Target: the transposase TnpC homeodomain domain-containing protein from Reyranella soli.

Target sequence: MPSDLSAQRVELDCRRAELHCRSKALKAPRRDATEAQERAFVAELDRLEVASDELEQEISDLKTRAGQPLA

Starting nanobody, numbered sequentially along the chain: QVQLQESGGGLVQPGGSLRLSCSASGSKFTFRYAGWYRQALGKQRELVANIWFRDYINYIDSVKGRFTISRDNAKNMVYLQMNSLKPEDTAVYFCNAVFPSSSPPRPLRLYWGQGTQVTVSS

Folding the sequences together gives this model.
Amino acid sequence: MPSDLSAQRVELDCRRAELHCRSKALKAPRRDATEAQERAFVAELDRLEVASDELEQEISDLKTRAGQPLA
Amino acid sequence: QVQLQESGGGLVQPGGSLRLSCSASGSKFTFRYAGWYRQALGKQRELVANIWFRDYINYIDSVKGRFTISRDNAKNMVYLQMNSLKPEDTAVYFCNAVFPSSSPPRPLRLYWGQGTQVTVSS
């Protein structure tokens, strides 16, 4: 159904915007931060990177379906 | 152990330009994240710009249009081109970065440089 691809595209665009907002909010801890605070920063960066990789894979898959090359 | 070293700081007149460099020691690295931060005398360190491995780039409002962050993974370098400098940009500038924790294995941590002084004064 044509609306299924459109709805999927809207969902992926929303998720991309959310990841971008999270990247804008990403701040290194202060100079006097504890080791735990530094680990938390790196863990959040790692989560954003994983989420970004997953999202880009879904976008790539959607483009393949939208282009629908004959198998 | 990875070490970061900033260079390119100095004294410049208002309206001038400087290009800061952040060099990572060792063999070829991919910068998963890199950021430039600054700390003026008597103030807290603040973000200036950062860049993701997917080239999402963020700037604070006071530097948008004047500063440009970029990365050259082949040279193990991150740059901050600083144009139209103002006295309020005077600070010690620090870079930081996160690198892959595999190939070769290394601790997953945030690495900081030691800083380079930028002074904008007539």

All structures and effects on binding described here are computed, and none has been measured experimentally.

## Variant 1

How does the nanobody respond to p.Arg32Leu in CDR1, p.Phe53Ile in CDR2 and p.Leu108Phe in CDR3?

Result: It is predicted to bind worse. Originally, binder Arg32 forms salt bridges with target Asp46 and Glu49, while Phe53 and Leu108 rest against target Glu49 and Val42, respectively. The variant cannot be placed reliably, but losing the positive charge is a plausible cost.

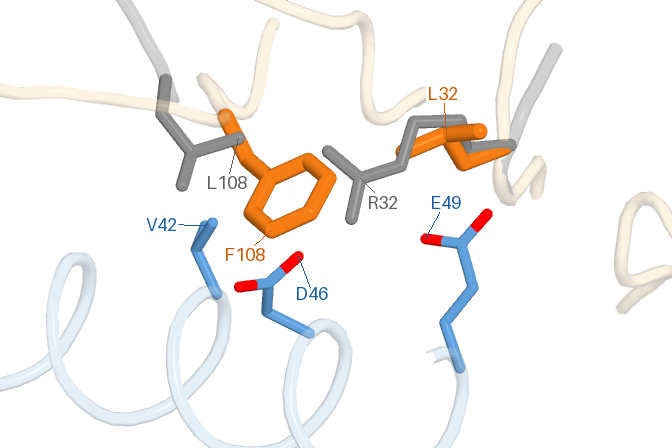
Substitutions p.Arg32Leu and p.Leu108Phe overlaid on the earlier pose, with old side chains gray, new ones orange, and target Val42, Asp46 and Glu49 blue. Only one of the repeated predictions is pictured each time, with dashes for its possible hydrogen bonds; the text counts only contacts that most of the models share.

## Variant 2

What does p.Arg32Lys do alone?

Result: Predicted binding is about the same. Lysine keeps the salt bridge to target Glu49 but loses Asp46, while binder Val98 gains contact with target Phe41. A shorter cation seems sufficient here. The starting design stays.

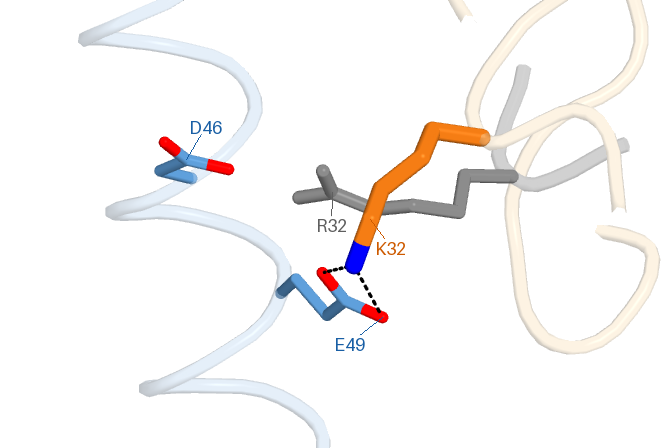
Substitution p.Arg32Lys beside target Asp46 and Glu49.

## Variant 3

What follows from p.Arg32His and p.Tyr33Val in CDR1, with p.Arg54Met in CDR2?

Result: This is a poorer predicted binder, with no dependable pose. Binder Tyr33 normally covers target Phe41 and Leu45. Binder Arg54 hydrogen-bonds to target Ser52, pairs with Asp53 and lies against Glu56. Reduced hydrophobic coverage and lost charge pairing could both contribute.

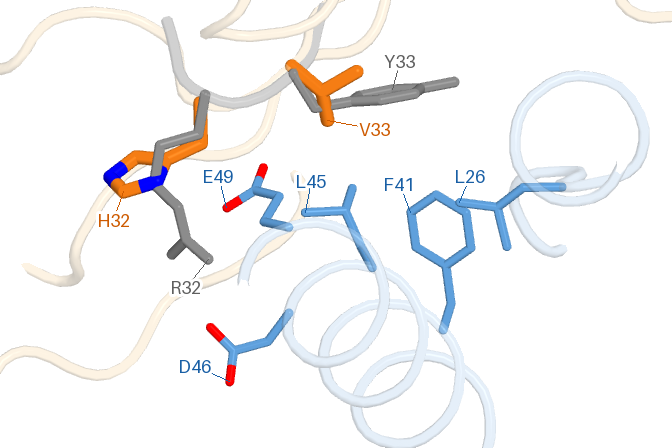
Substitutions p.Arg32His and p.Tyr33Val near target Phe41, Leu45, Asp46 and Glu49.

## Variant 4

What if p.Arg32Lys accompanies p.Trp52Ile in CDR2 and p.Leu110Tyr in CDR3?

Result: Expected binding is essentially unchanged, so the starting design remains. Binder Ile52 keeps tryptophan's contact with target Ser23 but loses Leu48. Binder Tyr110 trades packing against target Phe41 for a hydrogen bond and packing with Glu38. New contacts also appear elsewhere, so gains and losses may cancel.

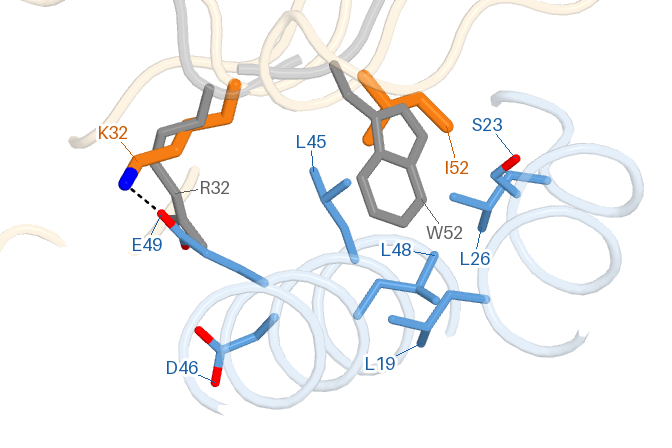
Substitutions p.Trp52Ile and p.Arg32Lys with target Ser23, Asp46, Leu48 and Glu49.

## Variant 5

How do p.Arg32Phe, p.Arg54His and p.Leu108Ile fare together?

Result: They are predicted to destabilize the complex. The new contacts are uncertain, but neither phenylalanine nor a mostly neutral histidine is likely to replace the arginines' salt bridges to target Asp46, Glu49 and Asp53.

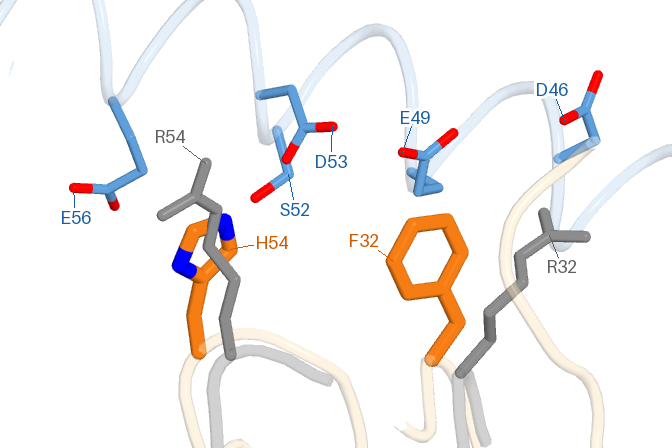
Substitutions p.Arg54His and p.Arg32Phe near target Asp46, Glu49 and Asp53.

## Variant 6

What comes of p.Tyr33Asp, p.Asn50Gly, p.Arg109Tyr and p.Leu110Ile, spread across the CDRs?

Result: The variant is less likely to bind, by the model, and its placement is unresolved. Binder Asn50 and Arg109 only graze the target beforehand, whereas Tyr33 and Leu110 meet target Phe41. Putting aspartate against this hydrophobic surface is a reasonable suspect.

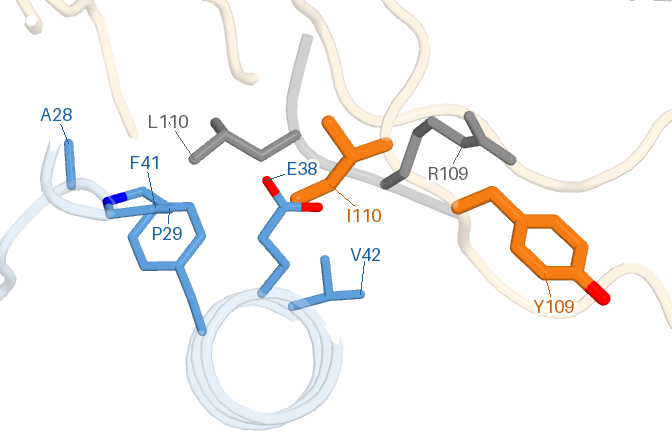
Substitutions p.Leu110Ile and p.Arg109Tyr near target Glu38, Phe41 and Val42.

## Variant 7

What is the effect of p.Trp52Leu by itself?

Result: The nanobody is expected to be a stronger binder. Tryptophan contacts target Ser23 and Leu48, whereas leucine meets Ser23, Leu26 and Leu45. The smaller aliphatic side chain probably fits better among these target leucines. This becomes the best design so far.

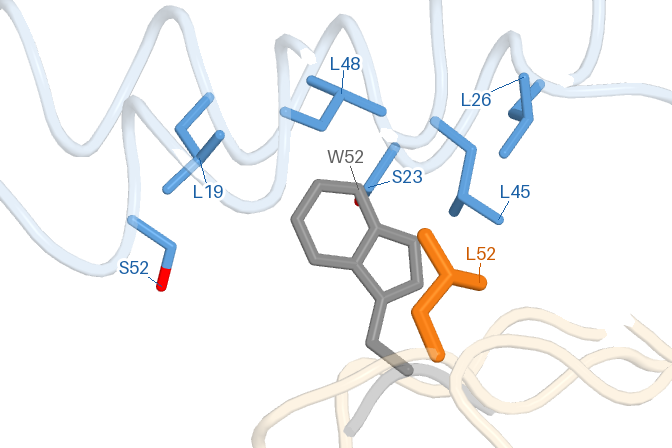
Substitution p.Trp52Leu among target Ser23, Leu26, Leu45 and Leu48.

## Variant 8

What happens with p.Tyr56Ile and p.Asn58Asp in CDR2, plus p.Ser103Tyr in CDR3?

Result: They are predicted to stabilize the complex. Where binder Tyr56 meets target Ser23, Ile56 also reaches His20 and Lys24. Binder Asp58 adds a salt bridge to the existing contact with target Lys24. Position 103 makes no lasting contact either way, suggesting that the CDR2 pair matters more. All three substitutions are carried forward.

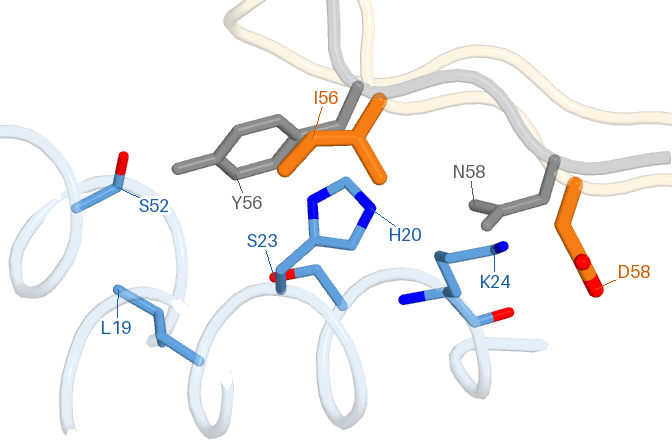
Substitutions p.Tyr56Ile and p.Asn58Asp beside target His20, Ser23 and Lys24.

## Variant 9

How does the design take p.Arg32Lys, p.Arg54Gly, p.Ile57Thr and p.Leu108Pro?

Result: It is predicted to bind far worse. Binder Gly54 loses arginine's hold on target Ser52, Asp53 and Glu56, and binder Asp58 loses its salt bridge. The other substituted positions largely keep their contacts, making the removal of Arg54 the likeliest cause.

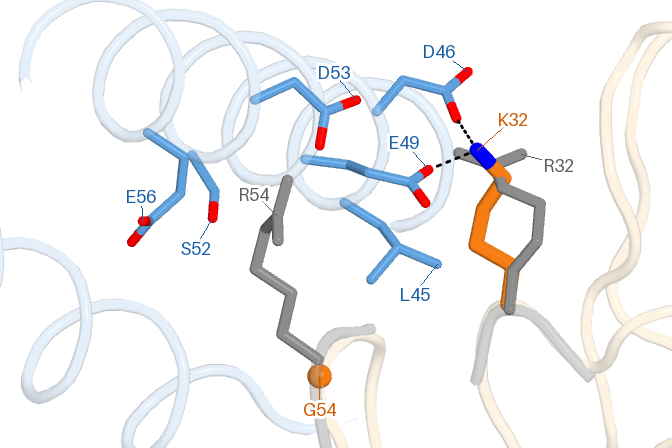
Substitutions p.Arg32Lys and p.Arg54Gly along target Asp46, Glu49, Ser52, Asp53 and Glu56.

## Variant 10

What about p.Leu52Thr with the CDR3 substitutions p.Leu108Ile, p.Arg109Asn and p.Leu110Ile?

Result: This is a much poorer predicted binder. Binder Thr52 loses target Leu45 and only brushes Ser23 and Leu26, so a small polar residue may underfill this site. Binder Ile108 also moves from target Val42 to Glu38 and Arg39, and position 110 loses a backbone hydrogen bond to target Glu38.

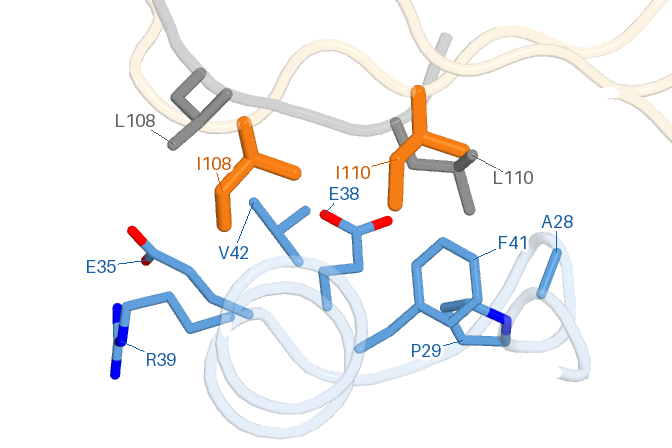
Substitutions p.Leu110Ile and p.Leu108Ile near target Glu38, Arg39, Phe41 and Val42.

## Variant 11

Where do p.Tyr33Phe, p.Phe53Asp, p.Ile56Arg and p.Arg109Lys lead?

Result: The variant is expected to be a weaker binder. Its pose shifts, and binder Phe33 loses target Leu45. Binder position 53 exchanges broad packing against target Leu45, Leu48, Glu49 and Ser52 for a hydrogen bond to Ser23. Binder Arg56 hydrogen-bonds to the target backbone but approaches target Lys27. Lost packing and charge repulsion may outweigh the new bonds.

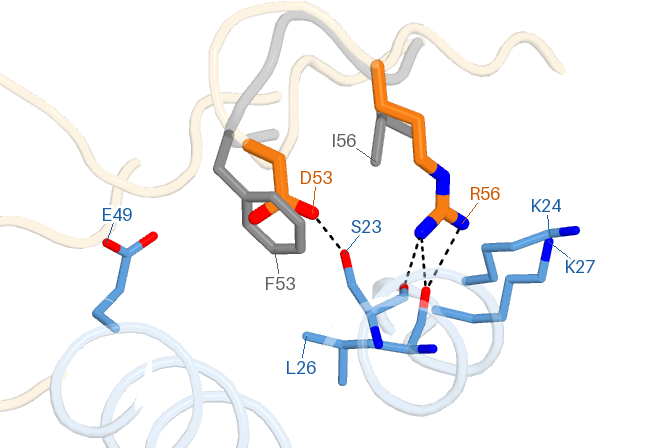
Substitutions p.Ile56Arg and p.Phe53Asp near target Ser23, Lys27 and Glu49, with the old binder overlaid on the new pose.

## Variant 12

How does CDR2 respond to p.Phe53Asn, p.Arg54Lys and p.Asp58His?

Result: By the model, the nanobody is much less likely to bind. No trustworthy arrangement emerges. Keeping a positive charge at position 54 is not enough when binder Phe53's ring and Asp58's charge pairing with target Lys24 are also removed.

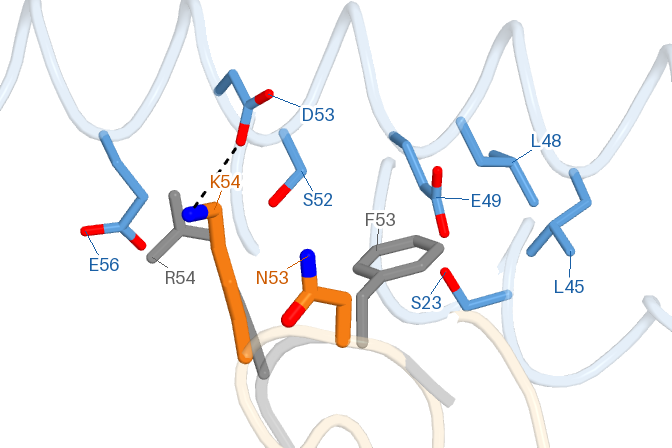
Substitutions p.Arg54Lys and p.Phe53Asn with target Leu45, Leu48, Ser52 and Asp53.

## Variant 13

What does p.Arg106Val do in CDR3?

Result: Predicted binding stays about level. Neither side chain consistently reaches the target, which fits the outcome, although some contacts rearrange elsewhere. The substitution is not kept.

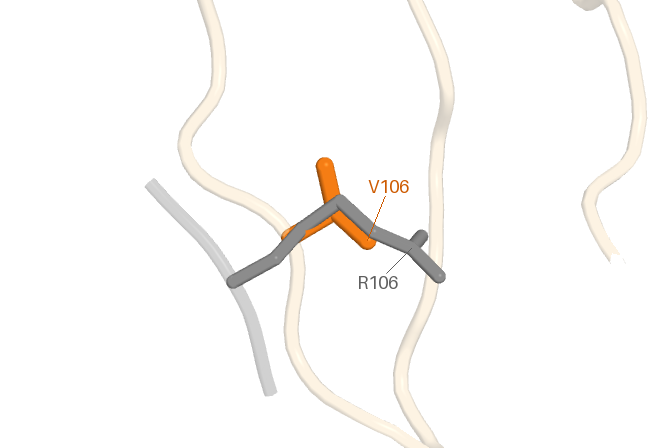
Substitution p.Arg106Val, with the old binder overlaid on the new pose and no target residue close enough to draw.

## Variant 14

What is the combined effect of p.Tyr33Leu, p.Phe53His, p.Arg54Phe and p.Leu108Tyr?

Result: They are predicted to destabilize the complex greatly. The new geometry is uncertain. Binder Tyr33 and Phe53, which cover the surface around target Leu45, change together with the partner of target Asp53, so both packing and charge pairing probably suffer.

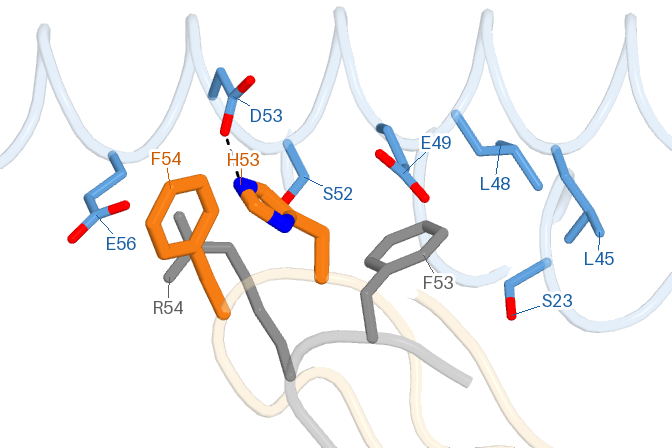
Substitutions p.Phe53His and p.Arg54Phe near target Leu45, Leu48, Asp53 and Glu56.

## Variant 15

How do p.Arg32Lys, p.Ile57Thr, p.Leu108Met and p.Arg109Lys fare?

Result: The variant is a better predicted binder and becomes the best design so far. The contacts do not readily explain why. Binder Lys32 bridges to target Glu49 but not Asp46, Met108 only skims target Val42, and positions 57 and 109 remain peripheral. Binder Phe53 gains target Ser23, while other contacts disappear.

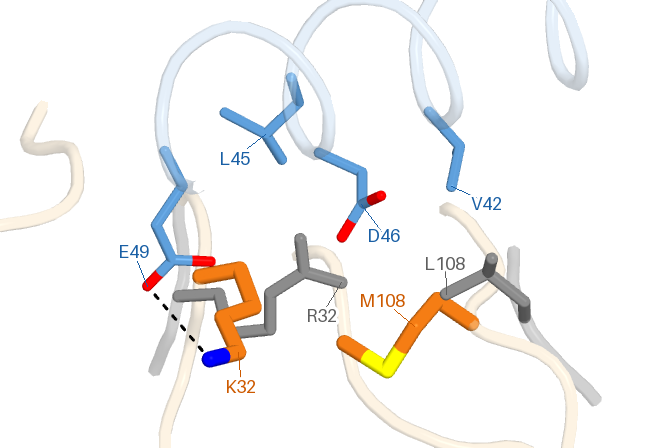
Substitutions p.Arg32Lys and p.Leu108Met beside target Val42, Leu45, Asp46 and Glu49.

## Variant 16

What if CDR2 receives p.Asn50Leu, p.Leu52Val, p.Arg54Pro and p.Ile56Met?

Result: A far weaker binder is expected, and it cannot be positioned with confidence. Proline removes the charge that pairs with target Asp53 and may distort the loop. Valine may also be too short to maintain binder Leu52's packing against target Ser23 and Leu45.

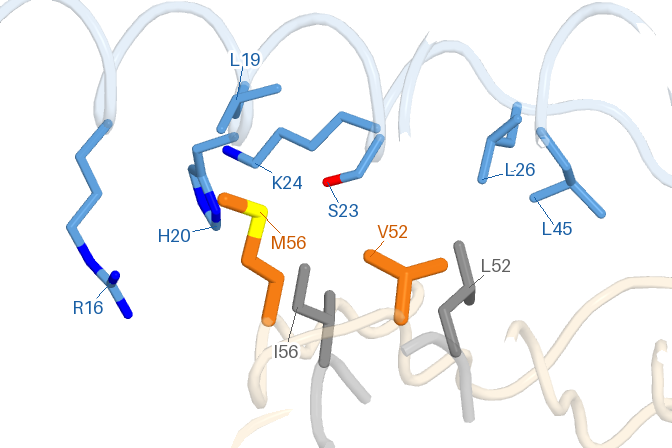
Substitutions p.Ile56Met and p.Leu52Val near target His20, Ser23, Lys24 and Leu45.

## Variant 17

What happens when p.Asp58Asn restores the original residue?

Result: The nanobody is predicted to bind worse. In the best design so far, binder Asp58 lies against target Lys24 and now forms its salt bridge with Lys27. Asparagine instead hydrogen-bonds to the Lys24 backbone. As the side chains are similar in size, negative charge appears to be what matters.

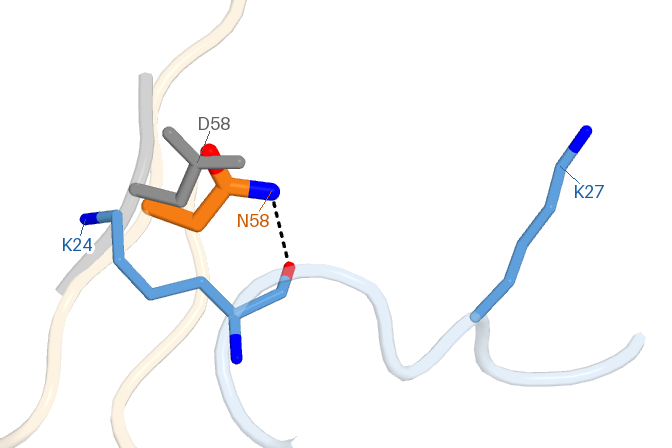
Substitution p.Asp58Asn beside target Lys24 and Lys27.

## Variant 18

What follows from p.Arg54Gly with p.Ser101Asp, p.Tyr103Asp and p.Met108Pro in CDR3?

Result: This is a far poorer predicted binder. Binder Gly54 again gives up target Ser52, Asp53 and Glu56. Positions 101 and 103 make no persistent contact before or after, and Pro108 rests on target Val42, so the evidence again points toward the missing arginine.

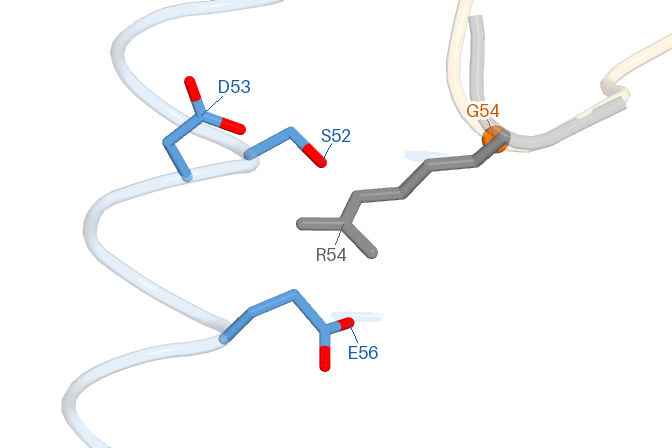
Substitution p.Arg54Gly opposite target Ser52, Asp53 and Glu56.

## The final design and what the target favors

Variant 15 is the best overall and is predicted to bind far better than the starting nanobody, with moderate confidence in its modelled interface. It carries p.Arg32Lys, p.Trp52Leu, p.Tyr56Ile, p.Ile57Thr, p.Asn58Asp, p.Ser103Tyr, p.Leu108Met and p.Arg109Lys.

Final sequence: QVQLQESGGGLVQPGGSLRLSCSASGSKFTFKYAGWYRQALGKQRELVANILFRDITDYIDSVKGRFTISRDNAKNMVYLQMNSLKPEDTAVYFCNAVFPSSYPPRPMKLYWGQGTQVTVSS

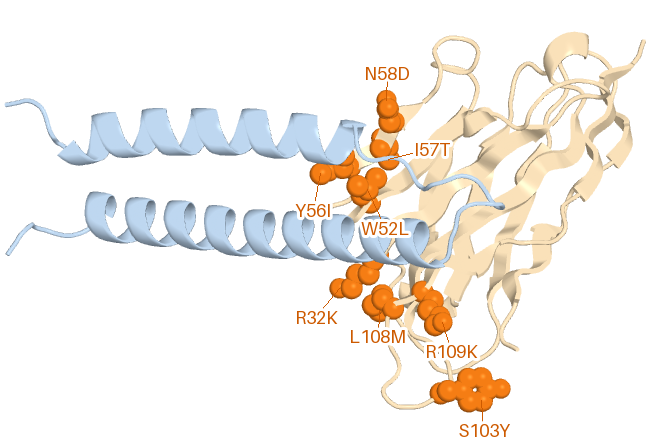
The final complex, with the target pale blue, the binder pale orange and side chains that differ from the start as orange spheres.

The predictions favor a hydrophobic center flanked by complementary charges. In the center, binder Tyr33, Leu52, Phe53, Val98 and Leu110 cover the surface around target Phe41, Leu45 and Leu48. Leucine at 52 is supported by a single substitution, whereas the case for Tyr33 and Phe53 rests on combined changes, as does that for Ile56 against target His20 and Lys24.

Along the target's acidic stretch, the predictions favor lysine or arginine at binder position 32 and arginine at 54. Every variant replacing Arg54 is predicted to bind worse, although none changes it alone. Beside target Lys24 and Lys27, they favor aspartate at binder position 58. They argue against small or polar replacements in the hydrophobic center, a positive charge at binder position 56, and neutral residues in place of these salt-bridge partners.